The target, an RNA-binding protein from Bacteroidota, had this sequence: MEFSLQGKPHIELNKLLKLLSIAESGGAANQMISDGHILRNSKIETRKRCKLIIGDVIAIQDQDVTILITT

The starting binder, a 125-residue nanobody, had this one: DVQLVESGGGLVQAGGSLRLSCAASGFTISDYVMYWGRQAPGKGREWVSGIDDDDGDTAYASSVKGRFTISRDNAKNTLYLQMNNLKPEDTALYYCAKVRSGGGGYSKPLENLYWGQGTQVTVSS

The predicted pose of the binder on its target:
Amino acid sequence: MEFSLQGKPHIELNKLLKLLSIAESGGAANQMISDGHILRNSKIETRKRCKLIIGDVIAIQDQDVTILITT
Amino acid sequence: DVQLVESGGGLVQAGGSLRLSCAASGFTISDYVMYWGRQAPGKGREWVSGIDDDDGDTAYASSVKGRFTISRDNAKNTLYLQMNNLKPEDTALYYCAKVRSGGGGYSKPLENLYWGQGTQVTVSS
């Protein structure tokens, strides 16, 4: 699936998970990230407020979900 | 008893505009991430937009970029979707949704939401 930044320079990883309905809360998003469930560009990402830019690919470990960050 | 009631759909020509409303009851919309989704005939439900419960930050699918605007009026407990420059491919049943708590903390996109019944938008060329 694709997520559009719509002119913003970035989006924080924890907010992305909330806005796409993947995490039910900021706390759930932060826990999911710190537990190593999120891959950024095929590497585990544990920074809760990681700034995602155009071209970043987010994957959820053990799920068939990928997110491309777009313009 | 959570209820979401969408309205404002209809028939509109390509290039036109519509504003959808989602009247919420049984909860306060500013306490939850709120969403719009849509389902075209013969297709699965698609995420369209979301609005954050914390700072009200917004997000949009690339297919509606620059044309749709999500907003809310907390005093009226109502979510809105302003749709401009409508295209025939925007034809769908449009739903608002609330994040469902108690679903284990996380899920696949769209899988753990409380959905309204939808309002039909039809865009003719």
């Amino acid at each position: 699936m694709e997520f559009s930044l719509q002119g913003k320079p970035h989006i924080e990883l924890n907010k992305l998970l909330k806005l796409l309905s993947i995490a039910e809360s900021g706390g759930a998003a932060n826990q999911m990230i710190s537990d190593g469930h999120i891959l950024r560009n095929s590497k585990i990402e544990t920074r809760k407020r990681c700034k995602l830019i155009i071209g970043d690919v987010i994957a959820i470990q053990d799920q068939d979900v990928t997110i491309l960050i777009t313009t | 008893d959570v209820q979401l009631v969408e309205s404002g759909g209809g028939l509109v020509q390509a290039g036109g505009s519509l504003r959808l409303s989602c009247a919420a009851s049984g909860f306060t919309i500013s306490d939850y991430v709120m969403y719009w989704g849509r389902q075209a005939p013969g297709k699965g439900r698609e995420w369209v937009s979301g609005i954050d419960d914390d700072d009200g930050d917004t997000a949009y699918a690339s297919s509606v970029k620059g044309r749709f605007t999500i907003s809310r009026d907390n005093a009226k407990n109502t979510l809105y979707l302003q749709m401009n420059n409508l295209k025939p491919e925007d034809t769908a049943l449009y739903y608002c949704a609330k994040v469902r708590s108690g679903g284990g903390g996380y899920s696949k996109p769209l899988e753990n939401l409380y959905w309204g019944q939808g309002t039909q938008v039809t865009v003719s060329s």

The site combined a positively charged patch (target K8, K15 and K18), a hydrophobic surface (target M1, F3, L19, I22 and V65) and a helix end leading into a loop around target S21 and E24. The binder's CDR2 aspartates faced the lysines, its Y35 and W47 met the helix end, and its CDR3 lay along the loop. All structures and binding changes here were computed, not observed in an experiment. Residues are numbered sequentially along each chain, with no antibody scheme, and each mutant was made from the running best, initially the starting binder.

Applied to this binder, G104->A + Y106->V + N112->P was predicted to be highly detrimental to binding. Y106 had rested against target M32, while G104 and N112 had only grazed target E24. The mutant could not be placed reliably on the target. Losing the aromatic ring or stiffening CDR3 may have been responsible, but the swaps were not separated.

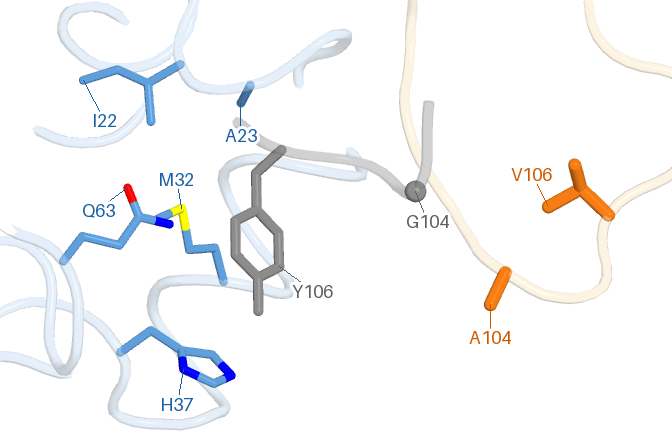
Y106->V and G104->A laid onto the earlier pose near target I22, M32 and H37, with old side chains gray, new ones orange and target residues blue. In every panel, a dashed line is a polar contact in that particular model; the description keeps to bonds found in a majority of the models.

When Y106->E + K108->Y was modeled, the complex was destabilized. E106 still touched target M32 and added a hydrogen bond to target H37, and Y108 reached target Q63 as well as V65. However, binder T58 and G105 lost backbone hydrogen bonds, and P109 lost contact with target M1. New local contacts did not guarantee a better interface.

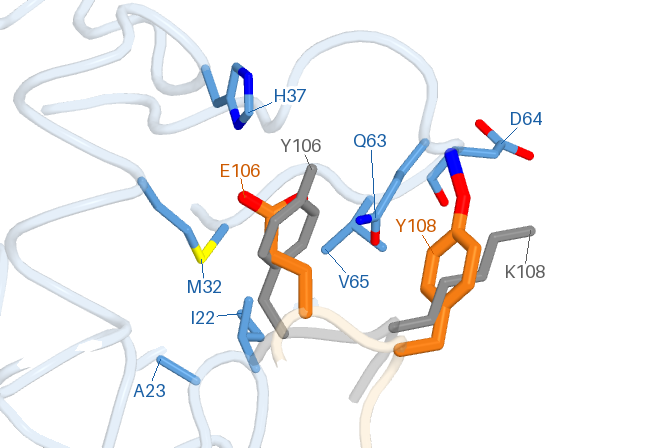
Y106->E and K108->Y beside target M32, H37, Q63 and V65.

After L110->D, the predicted affinity was much lower. L110 had hydrogen-bonded to target S21 through its backbone, which aspartate could in principle also do, yet no dependable pose emerged. The leucine may have supported the shape of CDR3, or a charge may have been unwelcome there.

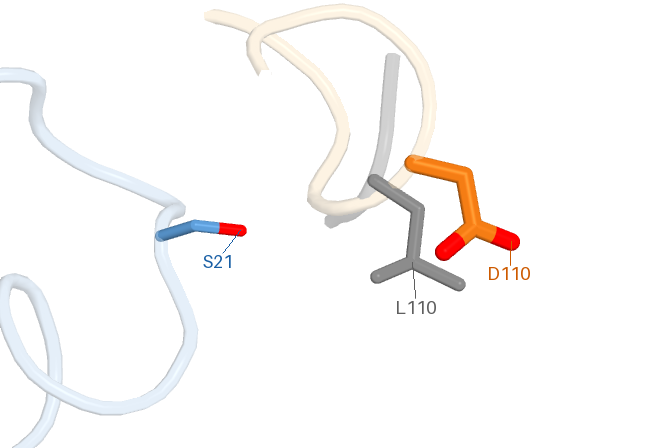
L110->D next to target S21.

With V99->I in place, computed binding stayed about level. Valine had leaned on target E24, and the slightly larger isoleucine also reached target S21. The extra contact brought no clear benefit, so the starting binder remained the running best.

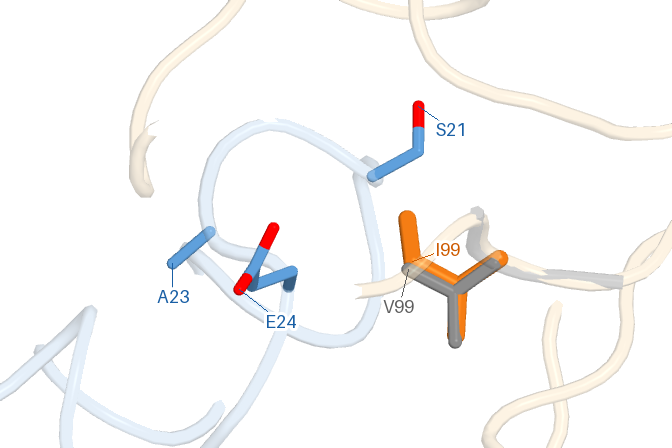
V99->I with target S21, A23 and E24.

Consider D52->Q + G104->N. It hurt predicted binding. D52 gave up a salt bridge with target K18, and Q52 instead hydrogen-bonded to that lysine and the backbone of target K15 while touching target L19. Binder position 104 stayed marginal. Removing a charge beside the lysines was a plausible cost, although binder D54 picked up a salt bridge with target K18.

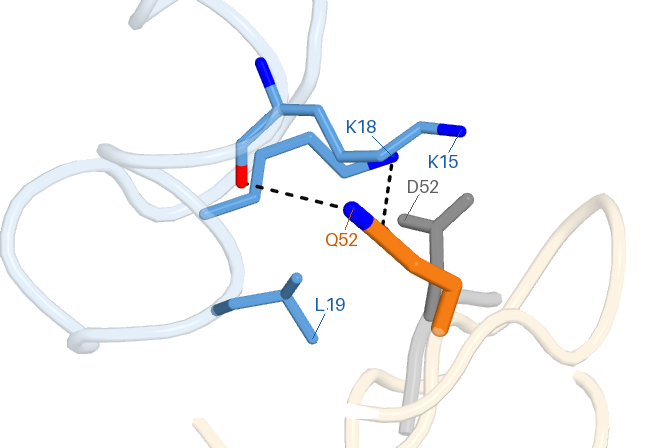
D52->Q among target K15, K18 and L19.

The pair Y35->M + D53->W was predicted to be very damaging to binding. Y35 had hydrogen-bonded to the backbone of target K18 and lain against target L19 and S21, while D53 had formed a salt bridge with the same lysine. Neither replacement could reproduce those polar interactions, which may explain why the mutant found no convincing placement.

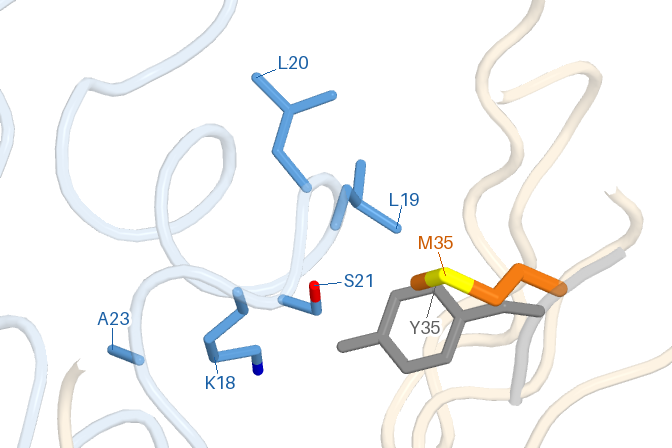
Y35->M facing target K18, L19 and S21.

When P109->W was modeled, the complex was stabilized, and this mutant became the running best. Tryptophan kept proline's contacts with target M1, I22 and V65, hydrogen-bonded to the backbone of target L20, and used its own backbone to bond with target Q63. Binder W47 and S62 gained contacts at the target's N-terminus, while binder T58, G105 and S107 lost backbone hydrogen bonds. The large ring probably covered the hydrophobic surface more fully.

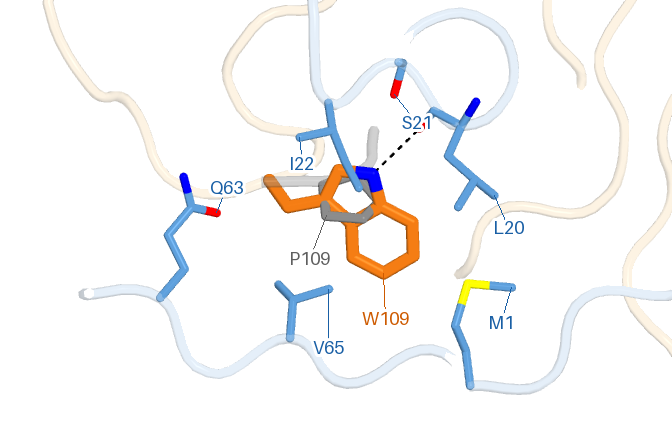
P109->W against target M1, L20, I22, Q63 and V65.

After G102->W + N112->L, the expected affinity was far lower. In the running best, G102 only brushed target E24, but N112 now hydrogen-bonded to the backbone of target S21. Leucine's side chain could not make that bond, and tryptophan may have crowded the loop. With no reliable pose, both explanations remained tentative.

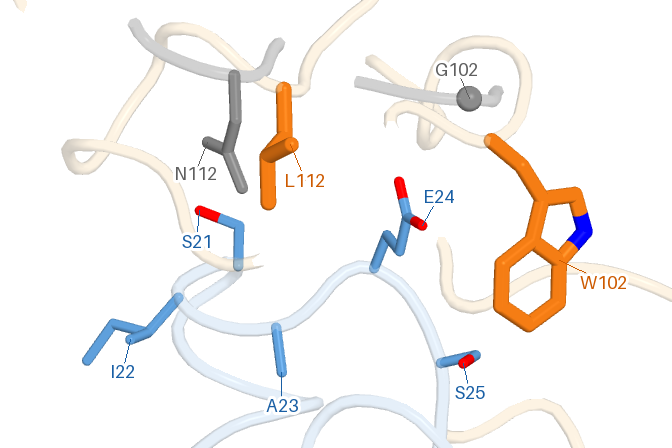
N112->L and G102->W along the target stretch from S21 to S25.

With G102->R in place, modeled binding held roughly steady, and the swap was not kept. An arginine near target E24 might have been expected to form a salt bridge, but it made as little contact as the glycine had.

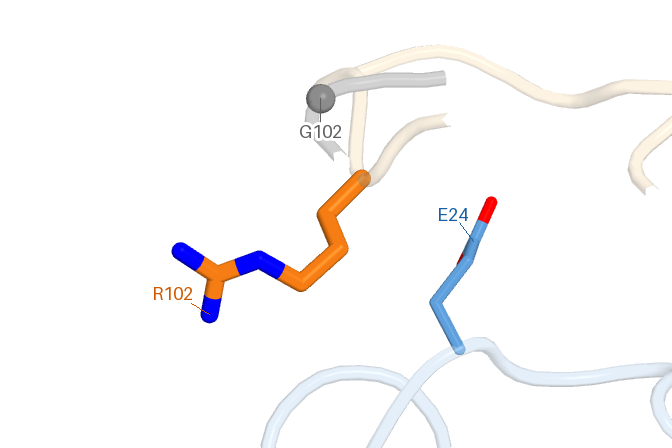
G102->R near target E24.

Take Y35->N + D52->K + G102->R. It badly hurt predicted binding, and no trustworthy complex was obtained. Since G102->R alone had been neutral, suspicion fell on the other swaps. Asparagine lacked the reach of Y35 toward the target K18 backbone, and K52 put a positive charge where D52 had been pairing with target K15 and K18.

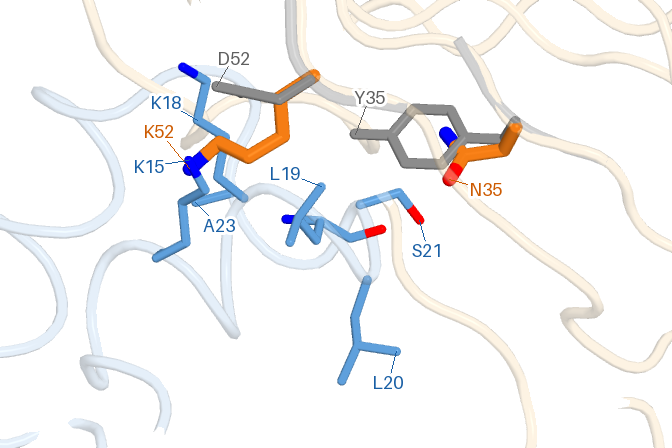
D52->K and Y35->N laid onto the earlier pose beside target K15, K18, L19 and S21.

Applied alone, Y35->E was predicted to be severely detrimental to binding. The mutant had no well-defined pose, and here the damage could be assigned to one position. Glutamate probably failed because it offered neither a ring to lie against target L19 and S21 nor a hydroxyl to donate a hydrogen bond to the target K18 backbone.

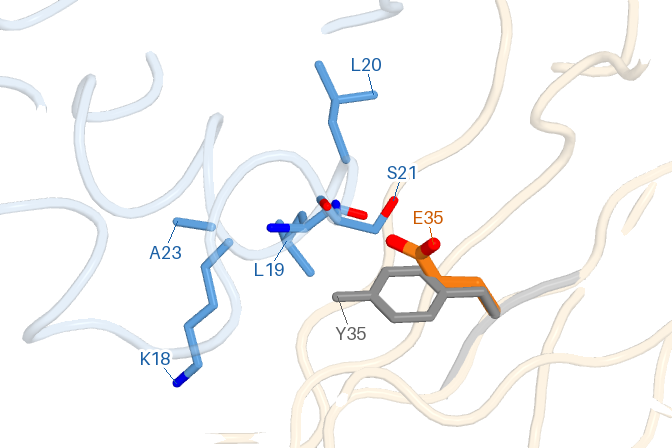
Y35->E laid onto the earlier pose near target K18, L19 and S21.

When D53->Q was modeled, the complex was essentially unaffected. The salt bridge with target K18 became a hydrogen bond, suggesting that a neutral polar partner sufficed here, perhaps because binder D52 could also pair with that lysine. The running best retained D53.

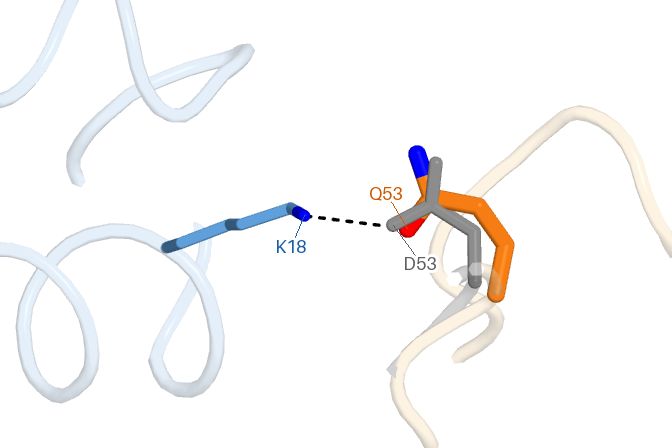
D53->Q beside target K18.

After D55->A, the computed affinity was lower. The salt bridge with target K15 disappeared, and alanine made no lasting contact in its place. Binder Y60 and S62 also lost backbone hydrogen bonds with target S4 and E2. Unlike the swap at binder position 53, this one left no polar substitute, which may account for the difference.

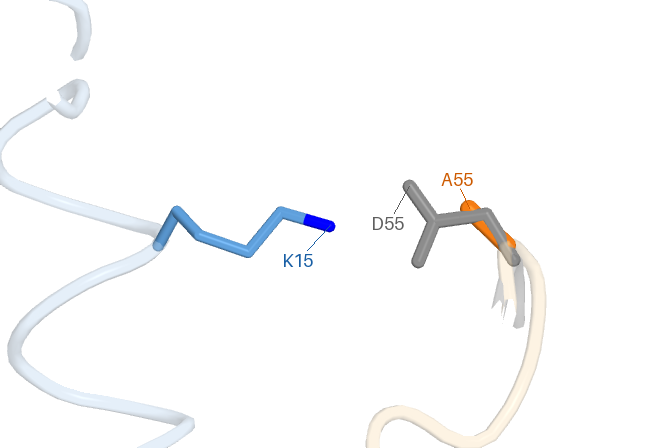
D55->A beside target K15.

With G50->F + N112->Q in place, predicted binding fell sharply. G50 had been just within reach of target L19, and N112 had bonded to the target S21 backbone. A phenyl ring may not have fitted, or the longer amide may have missed its partner. The mutant's placement was too uncertain to tell.

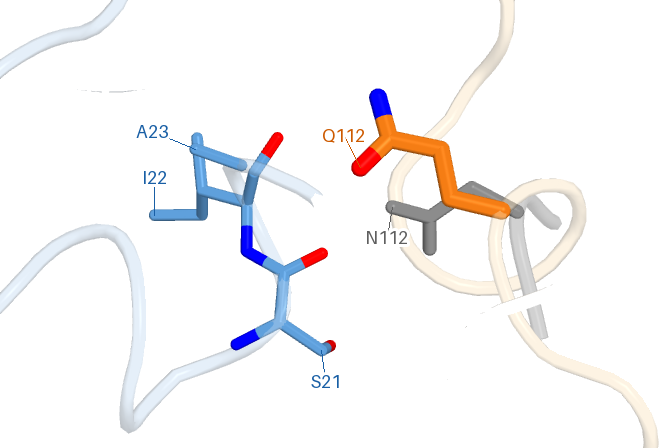
N112->Q laid onto the earlier pose by target S21, I22 and A23.

Now consider Y35->H + N112->Y + L113->H. It greatly weakened modeled binding. H35 touched target L20 and hydrogen-bonded to target S21, but lacked tyrosine's bond to the target K18 backbone. Y112 lost the bond to the target S21 backbone, and H113 scarcely met the serine that leucine had covered. Binder W47 also let go of target L19. Gains elsewhere apparently could not offset this loosening around the helix end.

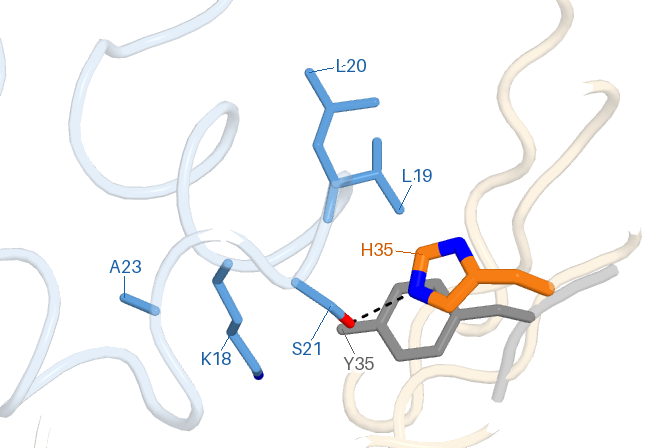
Y35->H with target K18, L19, L20 and S21.

Applied to the running best, D54->G + D57->G + L110->I was predicted to be strongly detrimental to binding. D57 had formed salt bridges with target K8 and K15, whereas D54 and L110 had made only glancing contacts. No credible pose remained. Lost charge, a floppier CDR2 or altered support for CDR3 could each have contributed.

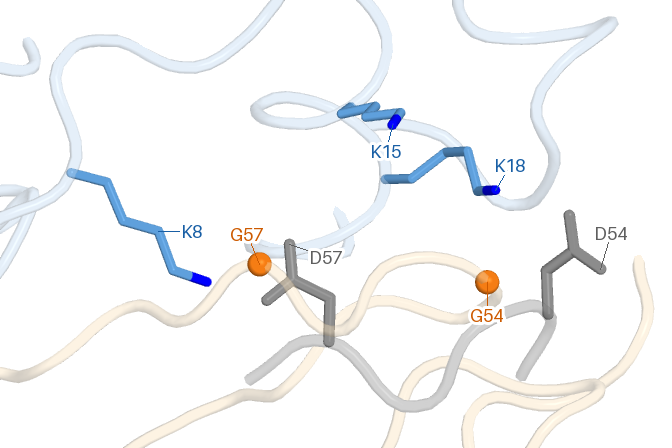
D57->G and D54->G near target K8, K15 and K18.

When V33->N + V99->I was modeled, the complex was stabilized, and both swaps joined W109 in the running best. N33 touched target K18 less than valine had, and I99 kept the contact with target E24, so the contacts did not explain the gain. V99->I had been neutral in the starting binder, hinting at a role for N33 or the combination, but V33->N was never tried alone.

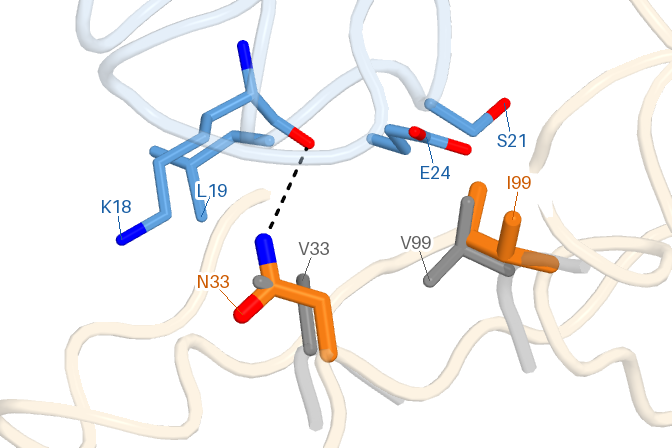
V99->I and V33->N with target K18, L19, S21 and E24.

After D57->M + S101->G + K108->P, the predicted affinity was lower. M57 traded salt bridges for packing against target K8, I11, K15 and L19, while G101 and P108 hardly met the target. Binder Y35 and W47 lost interactions with target L19, and W47 also left target F3. The cost could have come from the lost charge or from glycine and proline reshaping CDR3.

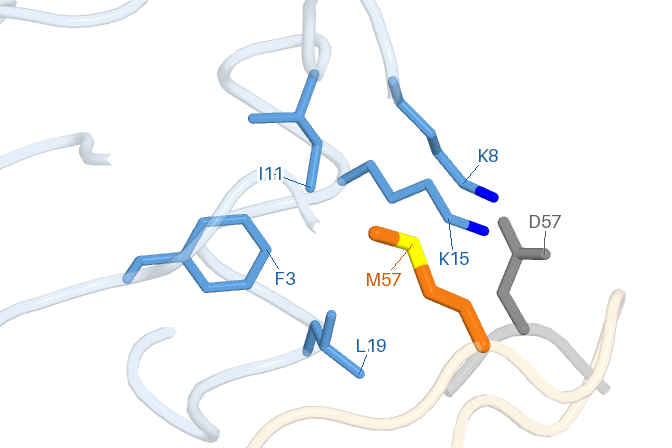
D57->M among target K8, I11, K15 and L19.

With I29->F + D57->M + W109->F in place, computed binding rose, giving a new running best. F29, like the isoleucine before it, had no steady contact with the target. M57 again lay against target K8, I11, K15 and L19. F109 gave up tryptophan's hydrogen bonds to target L20 and S21 but kept its hydrophobic contacts and backbone bond to target Q63. Binder N33 settled against target K18, and W47 bonded to target S21. The Y35 and W47 losses of the previous mutant recurred, so neither they nor M57 ruled out an improvement, though no single swap could be credited.

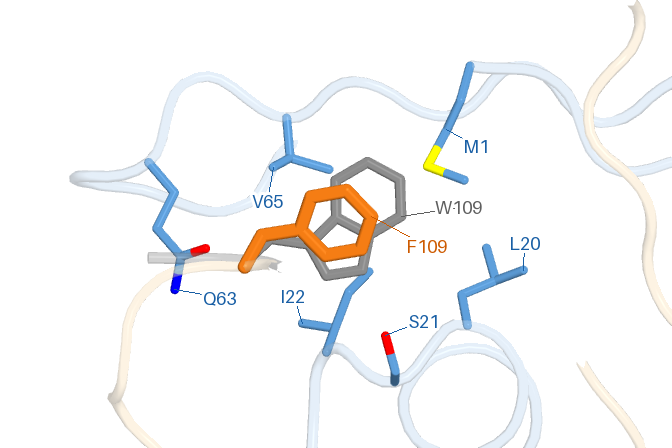
W109->F against target M1, I22, Q63 and V65.

The best design overall carried I29->F + V33->N + D57->M + V99->I + P109->F and had this sequence: DVQLVESGGGLVQAGGSLRLSCAASGFTFSDYNMYWGRQAPGKGREWVSGIDDDDGMTAYASSVKGRFTISRDNAKNTLYLQMNNLKPEDTALYYCAKIRSGGGGYSKFLENLYWGQGTQVTVSS

It was predicted to bind far better than the starting binder, with moderate confidence in the modeled interface.

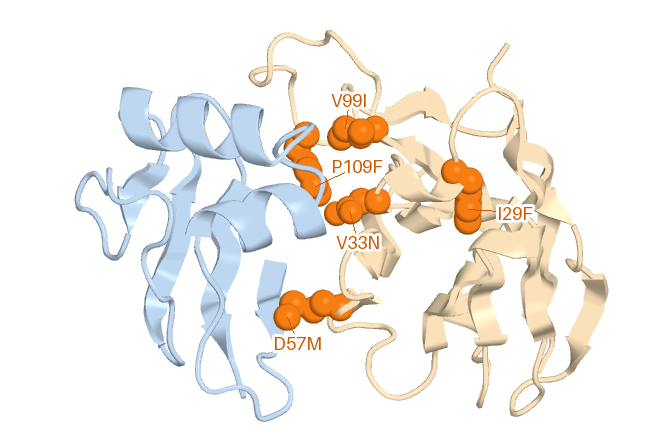
The whole final complex, with the target pale blue, the binder pale orange and the side chains that differ from the start as orange spheres.

Taken together, the predictions favored aromatic side chains at two binder positions. One was tyrosine at 35, hydrogen-bonded to the target K18 backbone, and every mutant that replaced it fared far worse. The other was tryptophan or phenylalanine at 109, covering target M1, I22 and V65. Around target S21, the favored designs kept binder W47, L110, N112 and L113, although only L110 was tested alone. They also kept Y106 against target M32, and accommodated a small polar residue at 33 with a branched hydrophobic one at 99.

Facing the target's lysines, the predictions favored a largely acidic CDR2, with aspartate at 55 and probably at 52. Binder position 53 accepted a neutral hydrogen-bonding side chain, and 57 accepted methionine in suitable company. They disfavored a negative charge at 35 or 110 and alanine at 55. On the weaker evidence of combined swaps, they also disfavored lysine at 52, bulk at 50, glycines in place of CDR2 aspartates and new prolines in CDR3.